Student: The target is a DUF86 domain-containing protein from the Terrabacteria group: MAKLINIFLDEILTTIRKISELLKDKTLDDFKSNYHVVENVIKYLNIISEAARHVPDEVKQEFNGIPWEELINLRNIENNPEHLNLVWNIATNKLTEISAIIEEVLN

The starting binder is an antibody Fv: VH: QVQLVQSGAEVKKPGASVKVSCKASGYTIDRLAIHWVRQAPGQGLEWMGRIFHLLDQIKYAPRLQDRVTMTRDTSTSTVYMELSSLRSEDTAVYYCASQRSKYYYWGQGTTVTVSS VL: DVVMTQSPLSLPVTLGQPASISCKSSQSLLSLSFNRYLNWFQQRPGQSPRRLIYQLSNRSPGVPDRFSGSGSGTDFTLKISRVEAEDVGVYYCLQTLLSPRLFGQGTRLEIK

A model of the two together, with the target as the first chain:
């Protein structure tokens, strides 16, 4: 019910925090050189995508400044060398901004 | 299509409370974010708050948060806005509003007059 | 709080001529897709408001294409390419990113 819907928003927020913790004190070069860190970040991006897909349209419409389609499309990111700069930028910049907005939604 | 129908006009004395209702039809109130907006005579629109059951959320405008309470009754598909400790400056038309899909719906407005 | 400031507050216009209404926010909201948070509402005399524009530039259903919205940074504009008699009313901007949601003061459009 209402609490179940907040679970999806909280999962997005919590998963962004897990990404931030995983990348704490790392550089882009550290990230690119560690296959397992990259793989874990992409796994978390897929979790965010699935959670965003379950957020009801009424919630998405009320908070239509959040880029819901971009979040859902995170599932399209693959673990290959050509995408690592994109993954890094999403993980360290874009998701941080989105988490601040989701915190505002949940408060 | 969603339709929002509000309760009738109210005349109150200073210090009293008023409770305005907003009944939704065409969609369940439980999935709608319902906003309350008021308009004093000759003045602009003032956002009062939002009740949104899907998120278990009620948010109030800081200017009014000590005096406004919003509640919901699912069985009657109705939300309520109650404003306490009324003052003459609370004289206004009170609207409920909601969005669904690309459409934005407003109630017809409820005139509340506060006079001695 | 993000304050929205409209100008002009009174806008007399000749029928068939263009009109332009400005809205300025007290803070830039562009760290993300800021444009997705700006809305314009119209209130005709004696009526409830209606939404004209959402997400900066999208017209609500039934809104004529003579209405357009634009802007960036802190500066936003509603334009009416050719004013008609039915356009008389008060126009409000609103941002929906941050609480509290503060409407602009309103711009009263009148036919002169």
């Amino acid at each position: 019910m209402a609490k179940l819907i907040n679970i999806f928003l909280d999962e997005i927020l919590t998963t962004i925090r897990k990404i931030s913790e995983l990348l704490k004190d790392k550089t882009l070069d550290d990230f690119k050189s560690n296959y397992h860190v990259v793989e874990n970040v992409i796994k978390y991006l897929n979790i965010i995508s699935e959670a965003a897909r379950h957020v009801p349209d009424e919630v998405k419409q009320e908070f239509n400044g959040i880029p819901w389609e971009e979040l859902i499309n995170l599932r399209n990111i693959e673990n290959n060398p050509e995408h690592l700069n994109l993954v890094w930028n999403i993980a360290t910049n874009k998701l941080t901004e989105i988490s601040a907005i989701i915190e505002e939604v949940l408060n | 299509q969603v339709q929002l129908v509000q309760s009738g006009a109210e005349v109150k004395k200073p210090g009293a409370s008023v409770k305005v209702s907003c009944k939704a039809s065409g969609y369940t109130i439980d999935r709608l974010a319902i906003h309350w907006v008021r308009q004093a005579p000759g003045q602009g629109l003032e956002w009062m708050g939002r009740i949104f059951h899907l998120l278990d959320q009620i948010k109030y405008a800081p200017r009014l948060q000590d005096r406004v309470t919003m509640t919901r009754d699912t069985s009657t598909s109705t939300v309520y806005m109650e404003l306490s400790s009324l003052r003459s400056e609370d004289t206004a038309v009170y609207y409920c509003a909601s969005q669904r899909s690309k459409y934005y719906y407003w109630g017809q407005g409820t005139t509340v007059t506060v006079s001695s | 709080d993000v304050v929205m400031t409209q100008s002009p507050l009174s806008l007399p216009v000749t029928l068939g001529q263009p009109a332009s209404i400005s809205c300025k926010s007290s803070q830039s909201l562009l760290s993300l897709s800021f444009n997705r948070y700006l809305n314009w509402f119209q209130q005709r005399p004696g009526q409830s408001p209606r939404r004209l524009i959402y997400q900066l530039s999208n017209r609500s259903p039934g809104v004529p294409d003579r209405f357009s919205g634009s802007g960036s940074g802190t500066d936003f504009t509603l334009k009416i390419s050719r004013v008609e008699a039915e356009d008389v009313g008060v126009y409000y901007c609103l941002q929906t990113l941050l609480s509290p949601r503060l409407f602009g003061q309103g711009t009263r459009l009148e036919i002169k």

Where does it sit?

Tutor: On helices bearing target E58, E62, E97 and I101, and the loop around target G65. All structures and outcomes here are predictions, with no measurements behind them. Numbering runs sequentially along each chain.

Student: Do heavy-chain R31L and light-chain L32F damage the interface?

Tutor: Yes, predicted binding suffers badly. Leucine cannot keep R31's salt bridge to target E58, and phenylalanine adds bulk where L32 meets target E97 and I98. This mutant cannot be placed reliably, so the cause is uncertain.

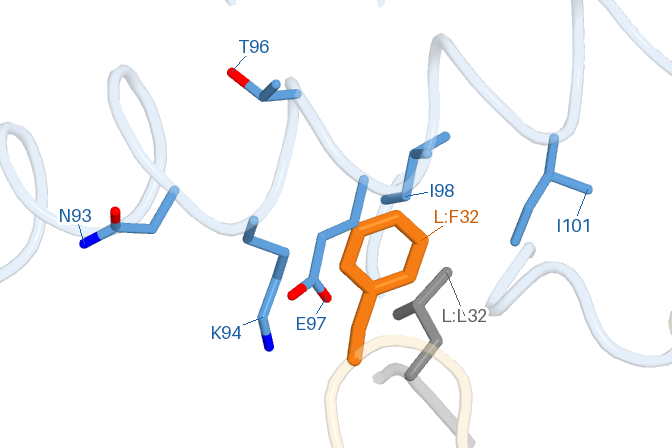
Light-chain L32F laid onto the template's pose near target E97, I98 and I101, with the old side chain gray, the new orange and the target blue. Dashes in these pictures mark polar contacts in a single prediction; the description keeps to bonds found in a majority of the models.

Student: If the template, our best design so far, acquires heavy-chain S101G and light-chain Y37F, which way does binding move?

Tutor: Upward, by prediction, and both carry forward. Glycine keeps the backbone hydrogen bond to target Q61. Phenylalanine gives up tyrosine's hydrogen bonds to the target backbone at G65 and I66, but nestles against F63, G65 and I101, a plausible home for a nonpolar ring.

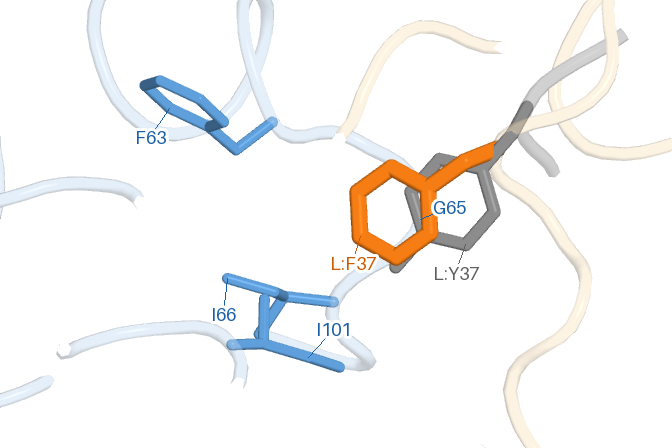
Light-chain Y37F with target F63, G65, I66 and I101.

Student: Would you expect heavy-chain R100P with light-chain L30G and F34V to destabilise the complex?

Tutor: No, it is predicted to be stabilised, and this becomes the template. Position 100 grazes target Q61 either way, position 30 makes no lasting contact, and valine loses a faint touch on target I101. These contacts don't explain the gain.

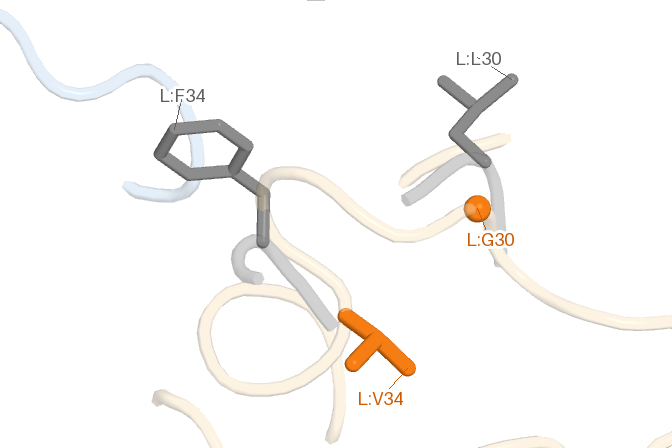
Light-chain F34V and L30G, with the old binder laid onto the new pose.

Student: Is heavy-chain H35Q with light-chain L32K and R36S a gain or a loss?

Tutor: Neither, as modelled, so the template stays. Glutamine preserves the hydrogen bond to target E62. Lysine loses leucine's contacts with target E97, I98 and I101, though light-chain V34 now reaches I101. Serine keeps target G65 but loses P67.

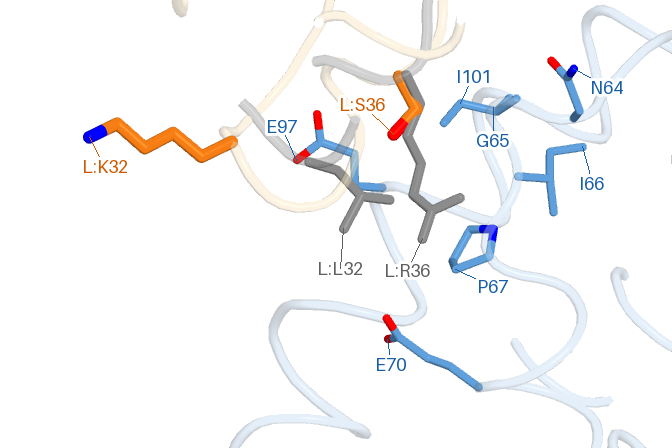
Light-chain R36S and L32K with target G65, P67, E97 and I101.

Student: Do heavy-chain Y27F and R31M with light-chain L97I harm the interface?

Tutor: Yes, binding is expected to suffer. Target E58 loses both tyrosine's hydrogen bond and arginine's salt bridge. That probably outweighs the additions, which include isoleucine's contact with target E104.

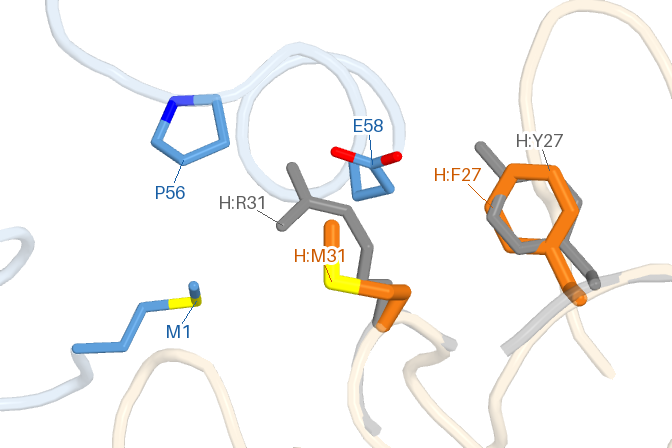
Heavy-chain R31M and Y27F with target M1, P56 and E58.

Student: Where would binding go with heavy-chain R31D plus light-chain L32S and R36G?

Tutor: Downward, in the prediction. Aspartate replaces the salt bridge with a like charge beside target E58. Serine lets go of target E97, I98 and I101, and glycine only skims the loop that R36 lay against. Repulsion may contribute, but isn't isolated.

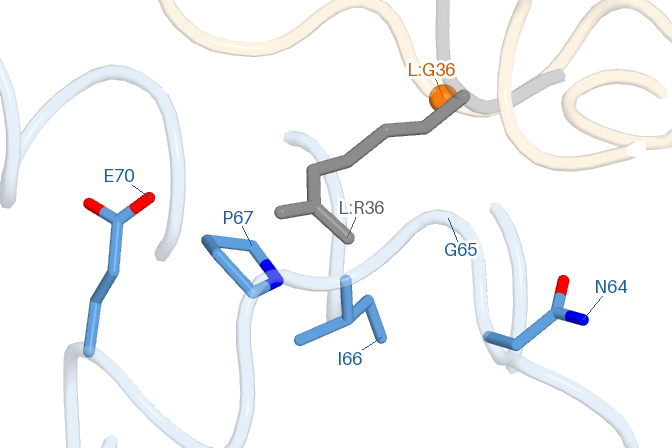
Light-chain R36G with target N64, G65 and P67.

Student: Would heavy-chain F52K and light-chain S31W destabilise the complex?

Tutor: Yes, the predicted loss is large, and no dependable pose emerges. F52 rests against target V59 and E62, while S31 only brushes E97. Losing the aromatic ring or crowding in tryptophan could each be responsible.

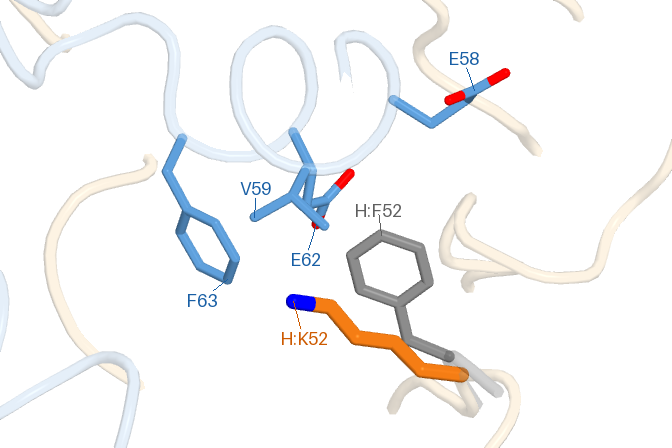
Heavy-chain F52K laid onto the template's pose near target V59, E62 and F63.

Student: Is reverting with heavy-chain G101S a gain or a loss?

Tutor: A predicted gain, so serine returns to the template. The backbone hydrogen bond to target Q61 persists, while heavy-chain K59 gains contact with target N107, and heavy-chain Q99 with target E62. Serine, being less flexible, may steady its loop.

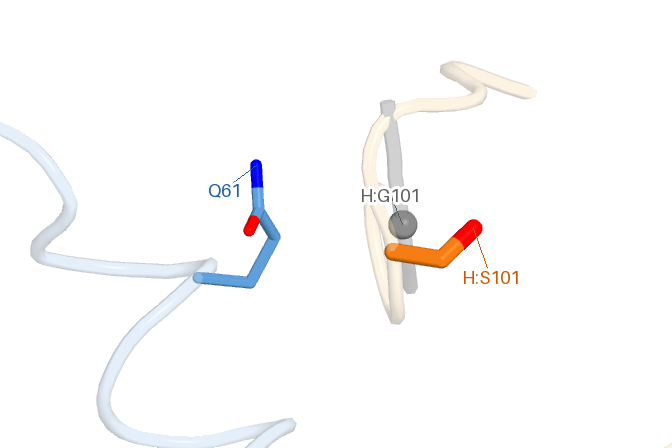
Heavy-chain G101S with target Q61.

Student: Does light-chain F37Y damage the interface?

Tutor: Yes, modelled binding suffers. The ring still meets target G65 and I101 but loses V105, and heavy-chain contacts rearrange. Only a hydroxyl is added, suggesting that this largely hydrophobic spot prefers phenylalanine.

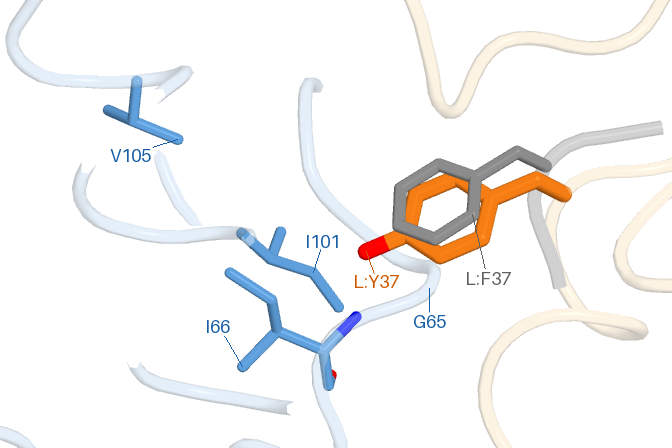
Light-chain F37Y with target G65, I66, I101 and V105.

Student: Suppose the template acquires light-chain L32S. Which way does binding move?

Tutor: Nowhere; the prediction stays about flat and the template stands. Leucine's contacts with target E97 and I101 disappear, so they seem dispensable.

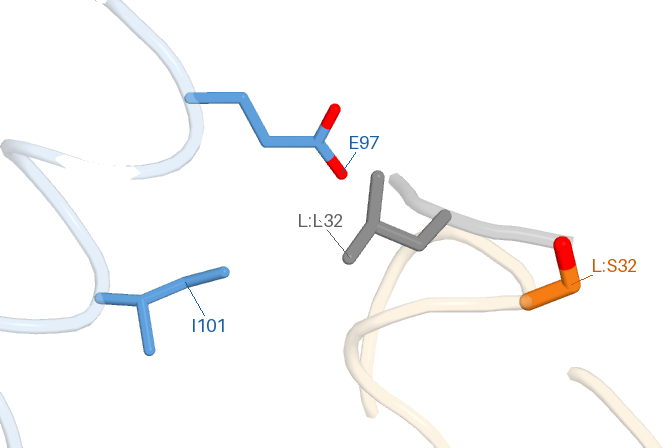
Light-chain L32S with target E97 and I101.

Student: Would light-chain R36G alone destabilise the complex?

Tutor: Yes, that is the prediction. Arginine hydrogen-bonds to the backbone of target G65 and lies along G65 and P67. Glycine, lacking a side chain, only grazes N64 and G65, which probably accounts for the loss.

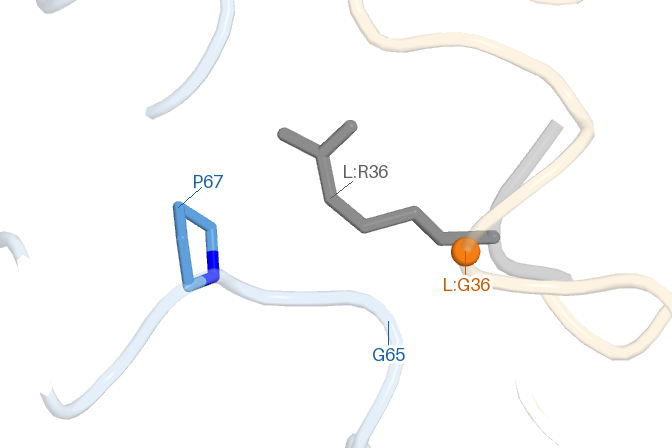
Light-chain R36G with target G65 and P67.

Student: And light-chain R36G with L98K, gain or loss?

Tutor: Neither, as computed, so the template is unchanged. The same loop contacts go, and lysine hardly reaches target E104, where leucine rested. Attraction to that glutamate might compensate, but no salt bridge appears.

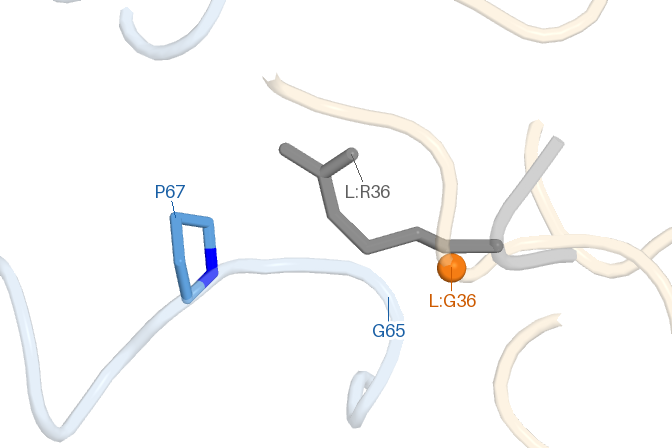
Light-chain R36G beside target G65 and P67.

Student: Do heavy-chain L55G and S101N with light-chain R36Y hurt the interface?

Tutor: Yes, predicted binding falls sharply. Glycine removes the side chain covering target V59 and F63, and the other mutations alter residues bonded to target Q61 and G65. Without a trustworthy pose, the blame can't be divided.

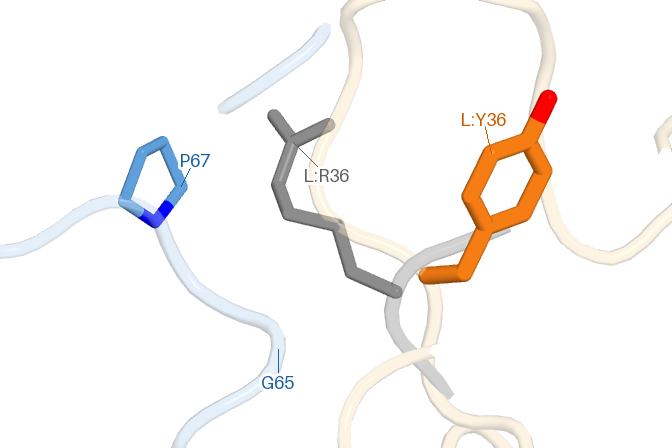
Light-chain R36Y laid onto the template's pose near target G65 and P67.

Student: Which direction would light-chain L32N take binding?

Tutor: It is expected to stay level, so leucine remains. Asparagine loses target E97 and I101, but light-chain S33 hydrogen-bonds to the former and light-chain V34 meets the latter, perhaps filling in.

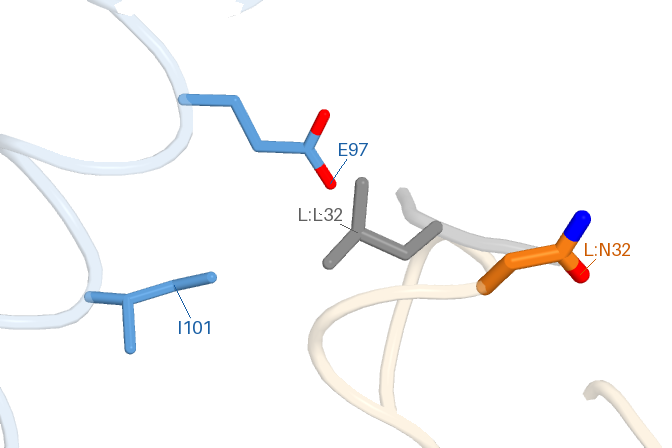
Light-chain L32N with target E97 and I101.

Student: Would you expect light-chain L98K alone to destabilise the complex?

Tutor: No, computed stability is about the same, and the template stays. Lysine leans on target E104 as leucine does, with no evident benefit from its charge.

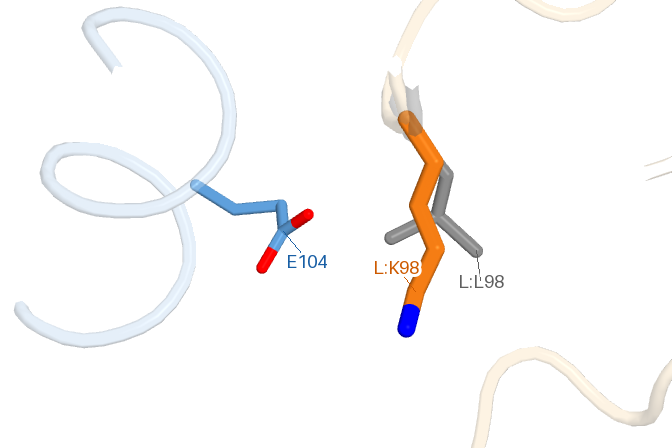
Light-chain L98K with target E104.

Student: Would light-chain R36T be a gain or a loss?

Tutor: A large predicted loss. Threonine loses the hydrogen bond to target G65 and the contact with P67. Heavy-chain R50 also leaves target F63, and heavy-chain L55 loses its backbone bond to target N6. The short, branched side chain may shift the wider fit.

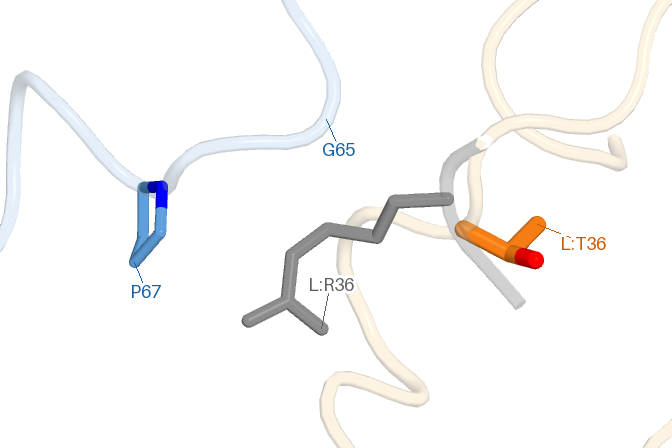
Light-chain R36T with target G65 and P67.

Student: Does heavy-chain S101G with light-chain R36G and L98K damage the interface?

Tutor: No, predicted binding holds, though the template isn't replaced. Contacts with target Q61, G65 and E104 fade, while heavy-chain R50 settles against target E62 and light-chain S31 gains a backbone hydrogen bond to target E97. These may offset the losses.

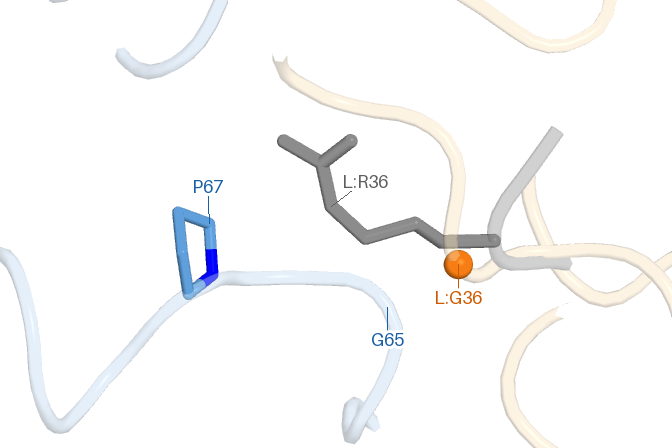
Light-chain R36G near target G65 and P67.

Student: Which design is best overall?

Tutor: The one carrying heavy-chain R100P and light-chain L30G, F34V and Y37F, predicted to bind far better than the start: VH: QVQLVQSGAEVKKPGASVKVSCKASGYTIDRLAIHWVRQAPGQGLEWMGRIFHLLDQIKYAPRLQDRVTMTRDTSTSTVYMELSSLRSEDTAVYYCASQPSKYYYWGQGTTVTVSS VL: DVVMTQSPLSLPVTLGQPASISCKSSQSLGSLSVNRFLNWFQQRPGQSPRRLIYQLSNRSPGVPDRFSGSGSGTDFTLKISRVEAEDVGVYYCLQTLLSPRLFGQGTRLEIK

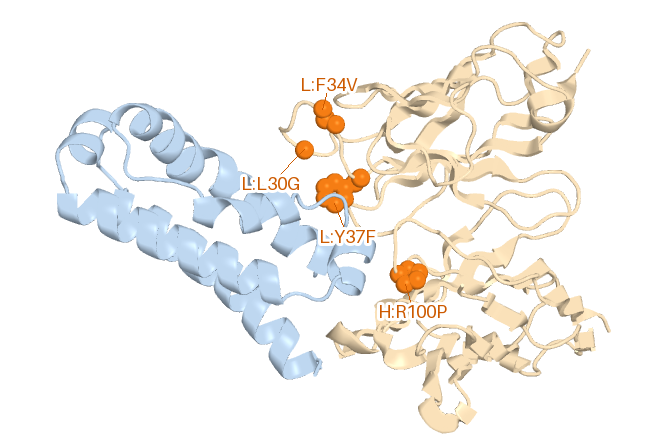
The final complex, with the target pale blue, the binder pale orange and side chains that differ from the start as orange spheres.

Student: So what does this target want from a binder?

Tutor: The predictions favor positive charges and hydrogen-bond donors at its glutamates: heavy-chain Y27 and R31 for target E58, and heavy-chain H35 and R50 with light-chain R101 for target E62. Hydrophobic heavy-chain F52 and L55 cover the patch around target V59. That picture rests on contacts and combined mutations.

Single mutations support phenylalanine at light-chain 37, serine over glycine at heavy-chain 101, and arginine at light-chain 36 to reach the target's G65 loop, although some combinations tolerate losing it. Light-chain 32 and 98 accept the polar replacements tried alone. The predictions argue against tyrosine at light-chain 37, threonine or glycine by itself at light-chain 36 and, less certainly, stripping target E58 of its polar partners or V59 of its hydrophobic cover.